Target, a DUF7674 domain-containing protein from Pirellulaceae (possibly one domain of it): MIDRAEMMQAIVSSCPAFAADYDAFVAEWKDESEIPYYLALGGFAQYVISLLETADRLRLQAAFEMIERLHIEGDKYVREAATTGILESLQNTSLHSQTKPDQFLEFLRPVSLRYWRKLEEFWEKGTIITDD

Starting design, a 69-residue minibinder: KIKKLLEKLPENYPYVVELKEEFEKKGINTKPIEVRLAQIEKFISDGLKLEAAFSATNLKDYVERLKKK

This is the structural model for those sequences.
């Protein structure tokens, strides 16, 4: 069980090349009363897109295995954040300059691929995304 | 910095509602917007103000892109 307080450390542990970006984010927000976790997840999504830009397949594999673990082992907050904070950001074409969201398909693990498709259907038809 | 994020919520939420109503008059499917507005209300009710504010900002960006089509 991964909760909101553990989520970012779990990400950094699995994706250590993201640690410098996350440390800079924490330093930026250190004087605030709380960490804006969805904003931090946006930073992780940008890191993952940068891996696609440089064709870093090993780090991409590790990132998507971590995302899969968030969907499987996360509490309700973390599971929703993995979908609407991470996957939705990866689908956002305005965050891609030389890459496209469909290039992530080969890296998505089974549970996160299912939520990726639910996101597509949600935005197309309004189908509510449910846990299963 | 947190104050600035939180201020986006009362700014962006009514704007999204206004555009949703405009899209409804045009026959555009607004179901995703309705669901996300309800989700924002749930975040507020759960005391998750930053998540609500972030969601409202994202939804505002989505409706602006939809308006440009």
């Amino acid at each position: 069980m991964i909760d909101r307080a553990e989520m970012m450390q779990a990400i950094v542990s699995s994706c250590p090349a993201f640690a410098a970006d996350y440390d800079a984010f924490v330093a930026e927000w250190k004087d605030e009363s709380e960490i804006p976790y969805y904003l931090a997840l946006g930073g992780f999504a940008q890191y993952v897109i940068s891996l696609l830009e440089t064709a870093d397949r090993l780090r991409l594999q590790a990132a998507f295995e971590m995302i899969e673990r968030l969907h499987i082992e996360g509490d309700k907050y973390v599971r929703e954040a993995a979908t609407t904070g991470i996957l939705e950001s990866l689908q956002n074409t305005s965050l891609h300059s030389q890459t496209k969201p469909d290039q992530f398909l080969e890296f998505l693990r089974p549970v996160s691929l299912r939520y990726w498709r639910k996101l597509e259907e949600f935005w197309e038809k309004g189908t509510i995304i449910t846990d299963d | 910095k947190i104050k600035k994020l939180l201020e986006k919520l009362p700014e962006n939420y009514p704007y999204v509602v206004e555009l949703k109503e405009e899209f409804e008059k045009k026959g555009i499917n607004t179901k995703p917007i309705e669901v996300r507005l309800a989700q924002i209300e749930k975040f507020i009710s759960d005391g998750l103000k930053l998540e609500a504010a972030f969601s409202a900002t994202n939804l505002k960006d989505y409706v602006e892109r939809l308006k440009k089509k």

The site is largely helical and rich in aromatic and acidic side chains. The start of the binder's first helix meets target Trp29, Pro36 and nearby glutamates. Its second helix runs from target Phe122 and Trp123 to Glu80, and its third lies against target Pro36, Tyr38, Leu39 and Tyr77. All structures and changes in binding described here are computed, and none has been checked by experiment. Edits always refer to the binder, and each step is compared with the working design, the best found up to then.

The first step is p.Lys31Ile/p.Pro32Arg/p.Leu48Asp. Binder Lys31 touches target Gly126, Pro32 rests against target Phe122, Trp123 and Gly126, and Leu48 meets target Tyr77. Predicted affinity falls sharply, and the variant cannot be placed reliably. Charges replacing two nonpolar residues beside aromatic rings may be responsible, but the edits cannot be judged separately.

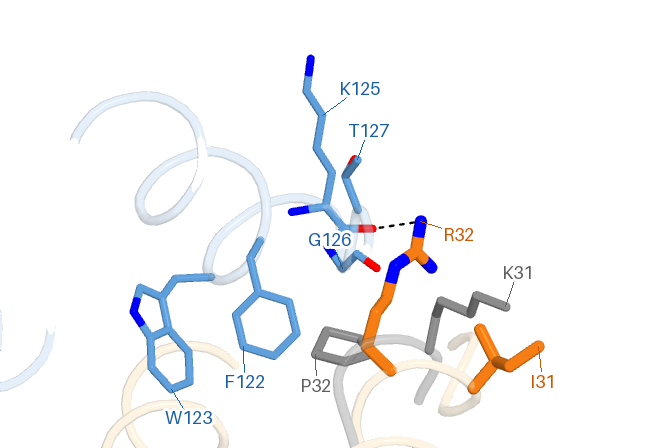
Binder edits p.Pro32Arg and p.Lys31Ile near target Phe122, Trp123 and Gly126, with old side chains gray, new ones orange and target residues blue. Each close-up shows one of several predicted models, with close polar atoms joined by dashes; the text counts only contacts that most of the models share.

Next comes p.Leu5Trp/p.Lys31Asp, replacing a leucine that contacts target Trp29 and Pro36 and the lysine beside target Gly126. The modelled interaction gets weaker. Binder Trp5 reaches target Leu39 instead of the leucine's partners, while Asp31 only grazes target Lys125 and Gly126. The indole may be too bulky for the leucine's niche, though either edit could contribute.

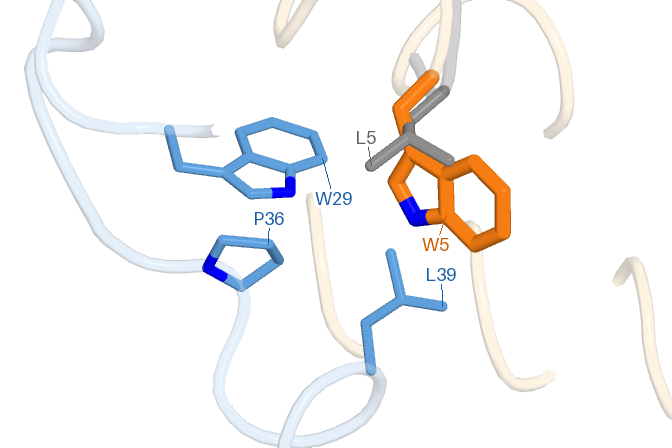
Binder p.Leu5Trp with target Trp29, Pro36 and Leu39.

In p.Arg36Asp, the second helix gives up an arginine that forms a salt bridge with target Glu88 and lies along target Phe122 and Trp123. The variant is a much poorer predicted binder, with no dependable binding geometry. Aspartate would put a negative charge near the target's glutamate and aromatic rings, probably an unfavorable setting.

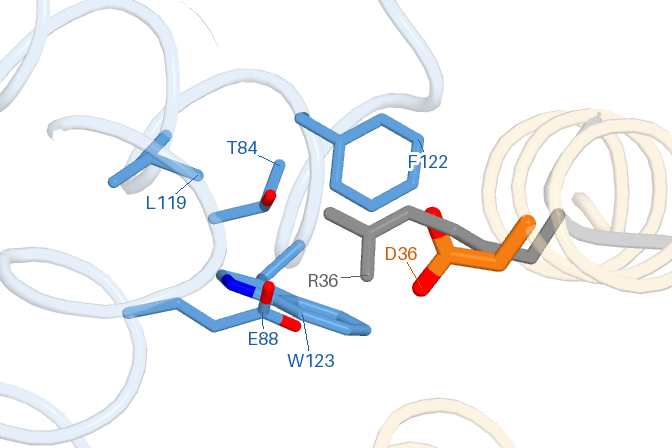
Binder p.Arg36Asp with target Glu88, Phe122 and Trp123.

The pair p.Ile2Arg/p.Phe54Gly changes two hydrophobic residues. Binder Ile2 contacts target Trp29, Glu32 and Glu34, and Phe54 covers target Tyr38 and Leu39. Predicted binding is greatly reduced, and no clear complex emerges. Glycine removes a ring and tends to loosen helices, while arginine adds charge beside a tryptophan, so either could be costly.

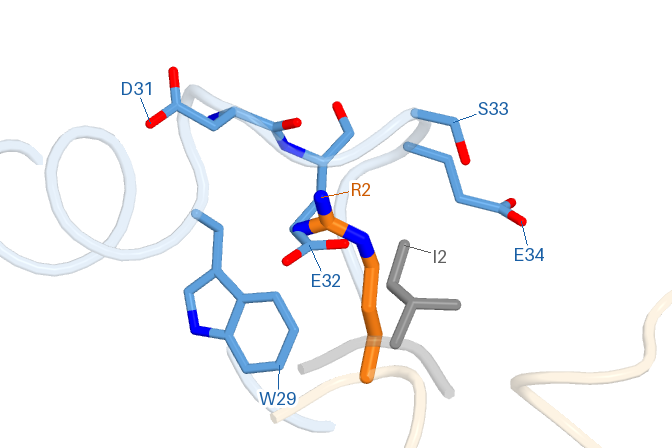
Binder p.Ile2Arg, overlaid on the working design's pose, near target Trp29, Glu32 and Glu34.

With p.Leu50Pro, the edit falls on a third-helix leucine that touches target Glu34 and Pro36. The variant underperforms badly in silico. The proline contacts target Pro36 and Leu39, and binder Leu59 and Arg65 pick up target Trp123 and Asn92, respectively. However, binder Lys1 loses its salt bridge to target Glu28 and its backbone hydrogen bond to Glu32, and binder Ile2 leaves target Glu34. A change in local shape seems to unsettle the neighboring N-terminus.

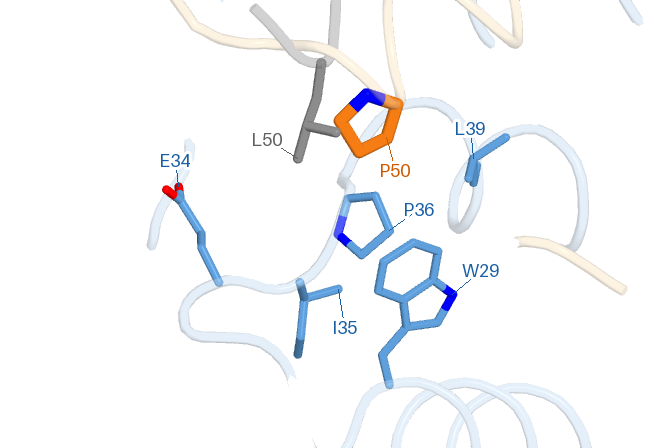
Binder p.Leu50Pro with target Glu34, Pro36 and Leu39.

The following step is p.Lys1Arg/p.Ile2Glu/p.Phe43Ile. Binder Lys1 engages target Glu28, Trp29 and Glu32, Ile2 sits among target Trp29, Glu32 and Glu34, and Phe43 leans on target Glu80. The modelled interaction gets far weaker, leaving the binder's placement uncertain. Repulsion between the new glutamate and the target's acidic loop is plausible, but is not isolated from the other edits.

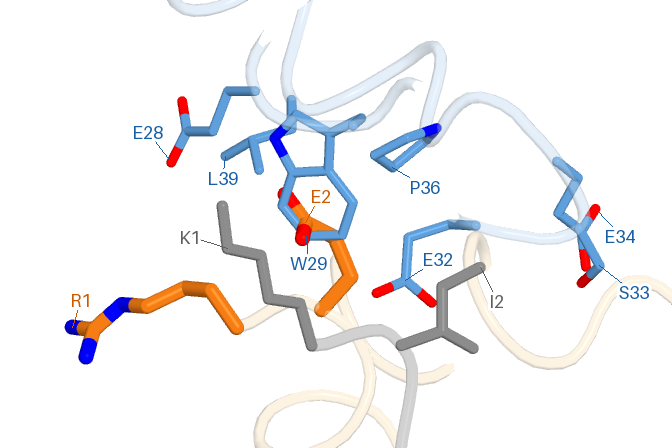
Binder p.Ile2Glu and p.Lys1Arg, overlaid on the working design's pose, near target Glu28, Trp29, Glu32 and Glu34.

In p.Arg36Ser/p.Glu64Asp/p.Lys69Gln, the arginine paired with target Glu88 changes along with two residues that have no lasting target contact. Predicted affinity drops steeply. No trustworthy arrangement of the chains is found, so contacts cannot show which edit, or which combination, is responsible.

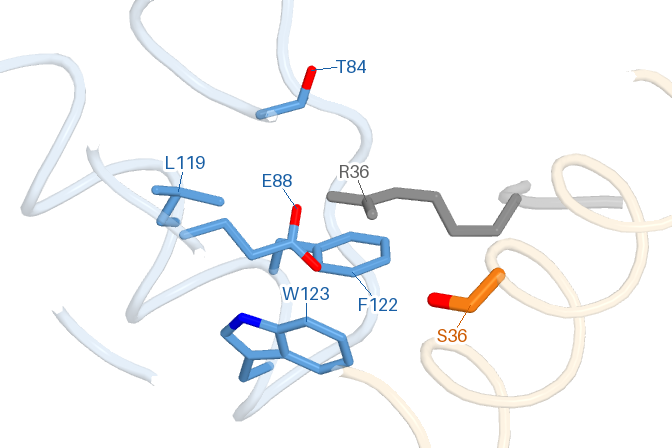
Binder p.Arg36Ser with target Glu88, Phe122 and Trp123.

The single edit p.Asn58Met replaces a third-helix asparagine that makes no regular contact with the target. Predicted binding is improved, and the variant becomes the working design. The methionine has no consistent partner in this model either, although binder Ile2 gains a backbone hydrogen bond to target Glu32. The local contacts do not explain the gain, but methionine favors helices more than asparagine does and may steady the fold.

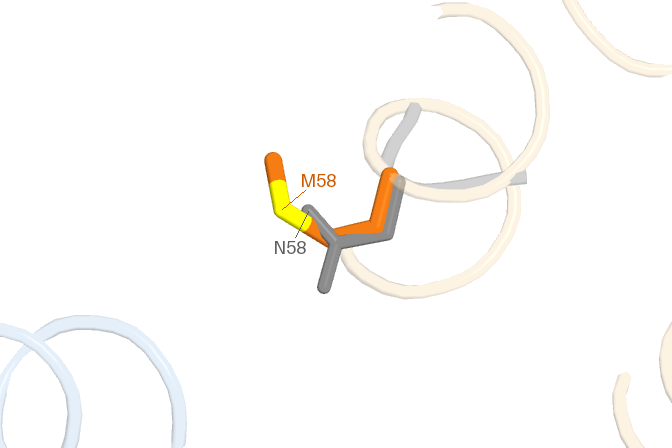
Binder p.Asn58Met, with no target residue close enough to draw.

The edit p.Leu50Ile swaps the leucine against target Glu34 and Pro36 for its isomer. The result is a far poorer predicted binder. Isoleucine keeps only target Pro36. Binder Leu5 gains target Leu39, and Met58 gains target Glu88 and Asn92, but Lys1 loses its salt bridge and Ile2 loses both its hydrogen bond and its contact with target Glu34. Like proline, isoleucine is bulky close to the backbone, which may be what this position tolerates poorly.

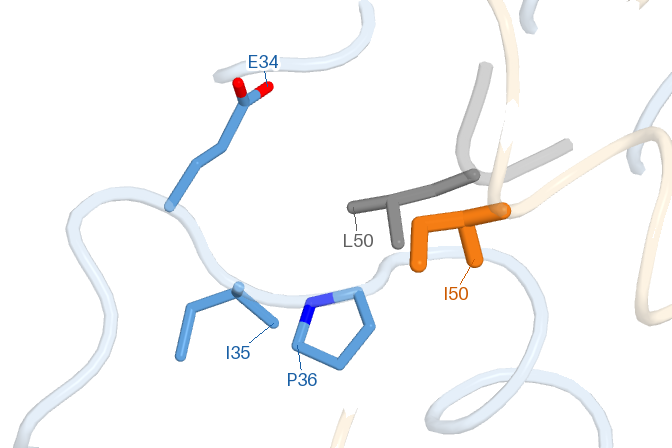
Binder p.Leu50Ile with target Glu34, Ile35 and Pro36.

The step p.Glu51Ala/p.Tyr62Asn alters two third-helix residues. Binder Glu51 contacts target Tyr38, hydrogen-bonds to target Tyr77 and, in this working design, forms a salt bridge with target Arg4. Binder Tyr62 meets target Trp123. Predicted binding is strongly reduced. Ala51 merely brushes target Tyr38, while Asn62 stays by target Trp123 and hydrogen-bonds to Glu88. The binder shifts, and its Lys1 leaves target Glu28 and Trp29. Losing the glutamate's polar anchors may permit that movement, though the asparagine could share responsibility.

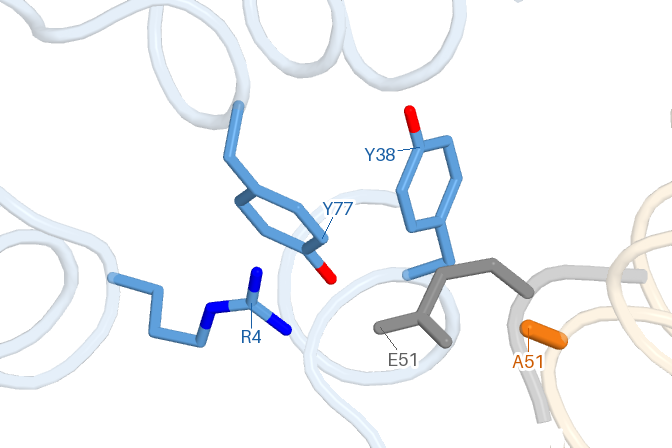
Binder p.Glu51Ala with target Arg4, Tyr38 and Tyr77.

Three edits combine in p.Val35Ala/p.Arg36Ser/p.Tyr62Phe. Binder Val35 touches target Phe122 and Ile128, Arg36 spans target Glu88, Phe122 and Trp123, and Tyr62 adjoins target Trp123. Predicted affinity rises, and all three are carried forward.

Ala35 now meets target Phe122 and Gly126, Ser36 keeps both aromatic partners, and Phe62 stays on target Trp123. Binder Asn29 gains a hydrogen bond to the backbone of target Glu124, and binder Pro32 moves toward that residue, away from target Phe122 and Gly126. Smaller side chains may let the helix settle differently, though no edit can be credited alone. The Glu88 salt bridge is dispensable here, so serine's earlier showing probably depended on its context.

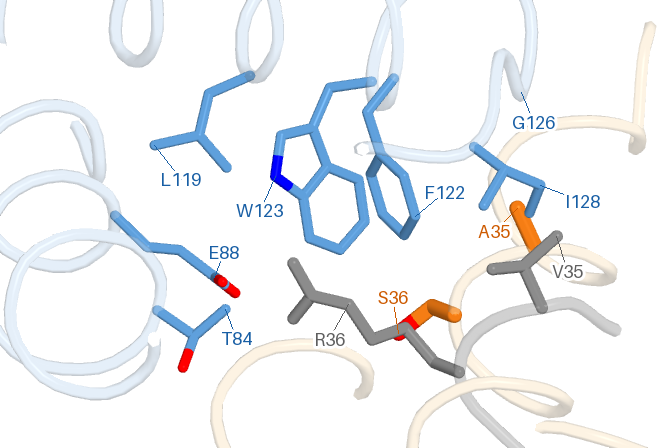
Binder p.Arg36Ser and p.Val35Ala with target Glu88, Phe122, Trp123, Gly126 and Ile128.

Next is p.Lys1Phe/p.Asn29Trp/p.Phe43Val. Binder Lys1 bonds to target Glu28 and lies on Trp29, binder Asn29 holds the backbone of target Glu124, and Phe43 contacts target Tyr38 and Glu80. The modelled interaction becomes much weaker, with no convincing docked structure. Giving up polar links at both ends and a ring in the middle may simply remove too much.

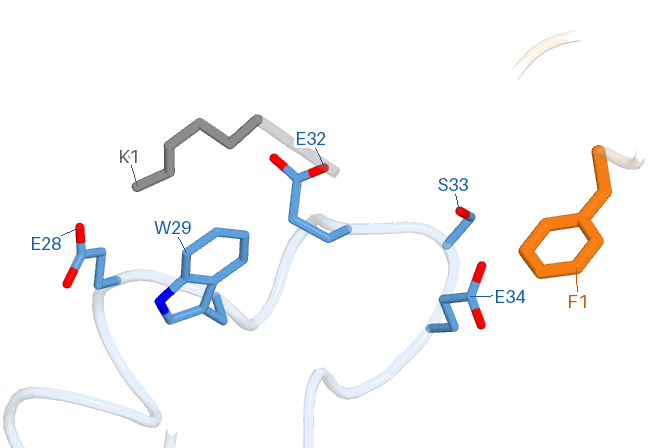
Binder p.Lys1Phe, overlaid on the working design's pose, near target Glu28, Trp29 and Glu32.

The edit p.Phe23Leu changes a first-helix residue with no persistent target contact. Predicted affinity falls a long way. Leucine also stays clear of the target, yet binder Pro32, Ser36 and Met58 lose target Glu124, Trp123 and Glu88, respectively. The phenylalanine may brace the binder's core and so position the other helices.

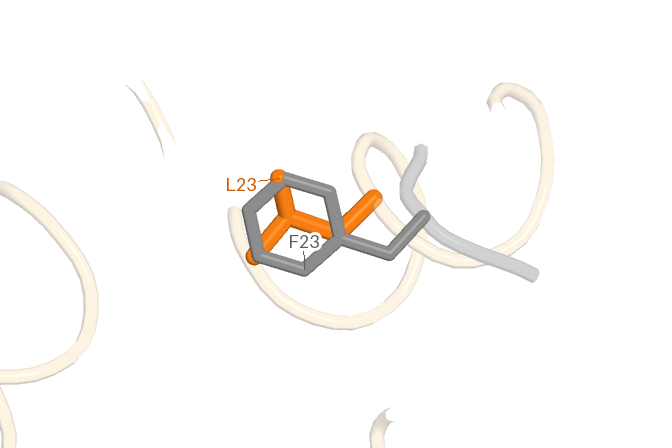
Binder p.Phe23Leu, with no target residue within drawing range.

In p.Lys1Glu/p.Ala35Arg/p.Leu50Ile, the outgoing residues are the lysine paired with target Glu28, the alanine against target Phe122 and Gly126, and the leucine on target Glu34 and Pro36. The variant heavily underperforms in silico, and its position is unresolved. The isoleucine was already unfavorable alone, and charge reversal at position 1 and crowding at 35 could add to the cost.

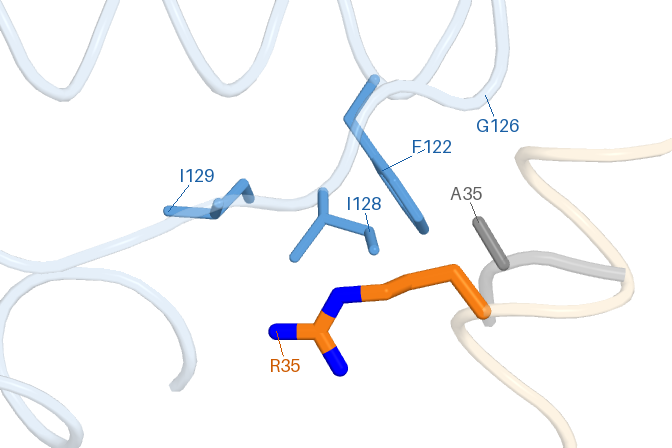
Binder p.Ala35Arg with target Phe122, Gly126 and Ile128.

The step p.Leu48Ile/p.Glu51Asp alters two residues that touch target Tyr77, with the glutamate also hydrogen-bonding to it and contacting target Tyr38. Predicted binding is severely reduced, and no reliable complex results. Both edits preserve chemical character, which suggests that reach or shape matters here, since aspartate is shorter and isoleucine branches earlier.

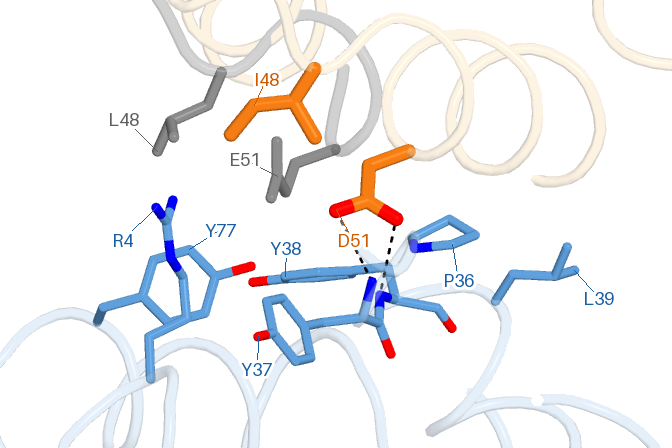
Binder p.Glu51Asp and p.Leu48Ile with target Arg4, Tyr38 and Tyr77.

With p.Lys4Glu/p.Val16Ala, two first-helix residues change, neither in sustained contact with the target. The variant is a better predicted binder and takes over as the working design. Neither new residue settles against the target, though binder Lys1 adds a contact with target Glu32. The benefit may be indirect, as glutamate suits a helix's N-terminal end and alanine favors helices more than valine does.

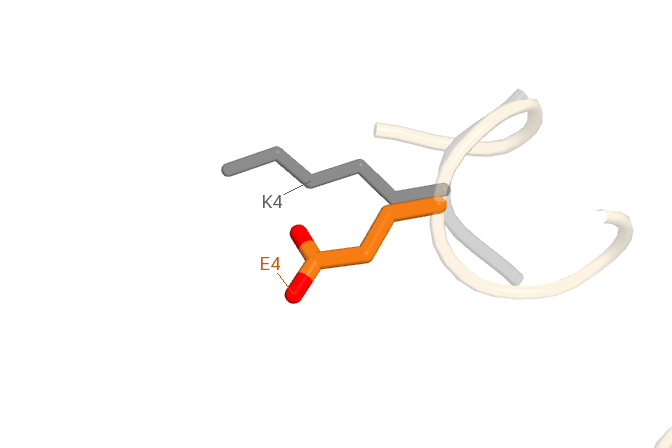
Binder p.Lys4Glu, with no target residue near enough to show.

The edit p.Ile28Val shortens a loop residue that has no stable target partner. Predicted binding is essentially unchanged, and the working design keeps isoleucine. Valine also remains off the interface, where one carbon appears to matter little.

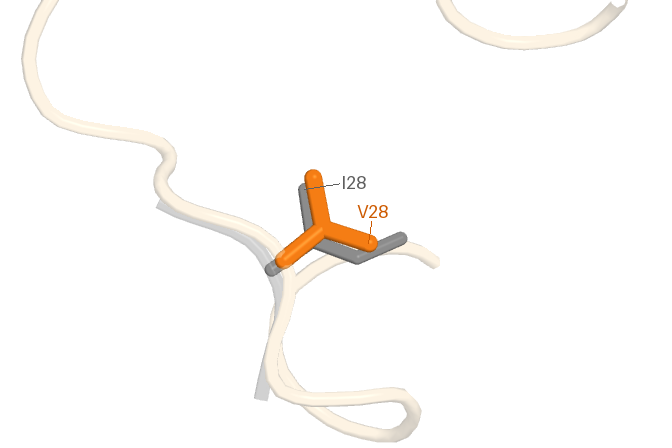
Binder p.Ile28Val, with no target residue close enough to appear.

In p.Leu50Met/p.Glu51Ala, the leucine on target Glu34 and Pro36 changes together with the glutamate on target Tyr38 and Tyr77. The modelled interaction gets weaker, and neither edit is kept. Methionine retains both of leucine's partners, but alanine keeps only target Tyr38. Binder Phe54 gains target Gly42, while Gln39 loses its hydrogen bond to target Glu80 and Phe43 leaves target Tyr38. The missing Tyr77 hydrogen bond is a plausible cause, although alanine is never tried alone.

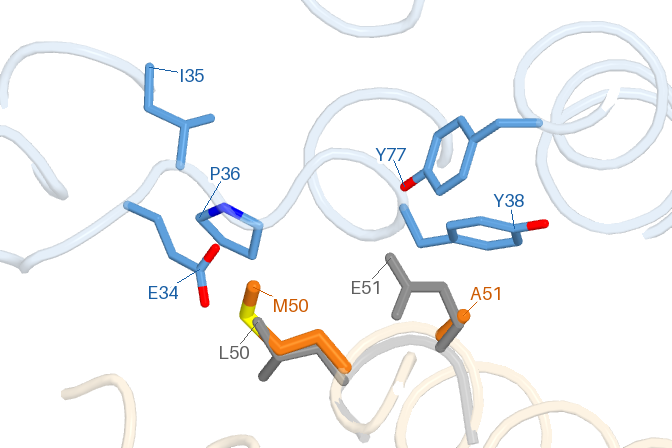
Binder p.Leu50Met and p.Glu51Ala with target Glu34, Pro36, Tyr38 and Tyr77.

The best design overall carries p.Lys4Glu/p.Val16Ala/p.Val35Ala/p.Arg36Ser/p.Asn58Met/p.Tyr62Phe. It far outperforms the starting design in silico, and its interface is modelled with confidence.

Its sequence is: KIKELLEKLPENYPYAVELKEEFEKKGINTKPIEASLAQIEKFISDGLKLEAAFSATMLKDFVERLKKK

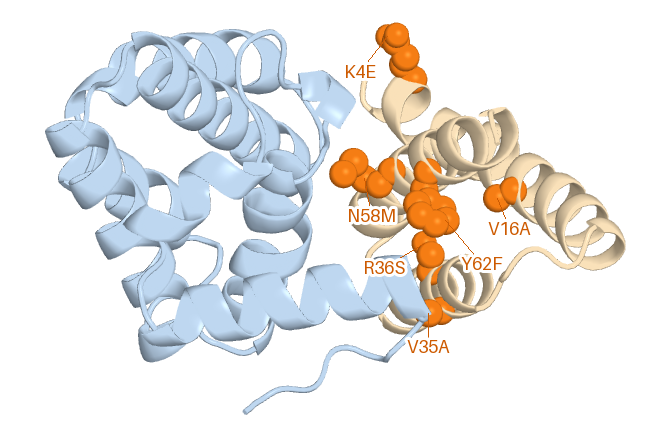
The final complex, with the target pale blue, the binder pale orange and side chains that differ from the start as orange spheres.

For this target, the predictions favor a binder that holds three neighboring patches. At target Glu28, Trp29 and Pro36, they favor a positive Lys1 followed by aliphatic Ile2 and Leu5, with Leu50 alongside. At target Tyr38, Tyr77 and Glu80, they favor Leu48, a full-length Glu51 and Gln39 for hydrogen bonds, and the rings of Phe43 and Phe54. Around target Phe122 and Trp123, they favor compact Pro32, Ala35 and Ser36, with hydrophobic Leu59 and Phe62. Binder Asn29 reaches the nearby target backbone, and Met58 lies against target Glu88 and Asn92. Many of these preferences rest on combined edits and remain tentative.

The clearest things to avoid, each predicted from a single edit, are aspartate at binder position 36, proline or isoleucine at 50, and leucine in place of Phe23. Acidic residues at positions 1 and 2 also appear only in much poorer predicted binders. Away from the interface, the predictions favor helix-friendly side chains and an intact core.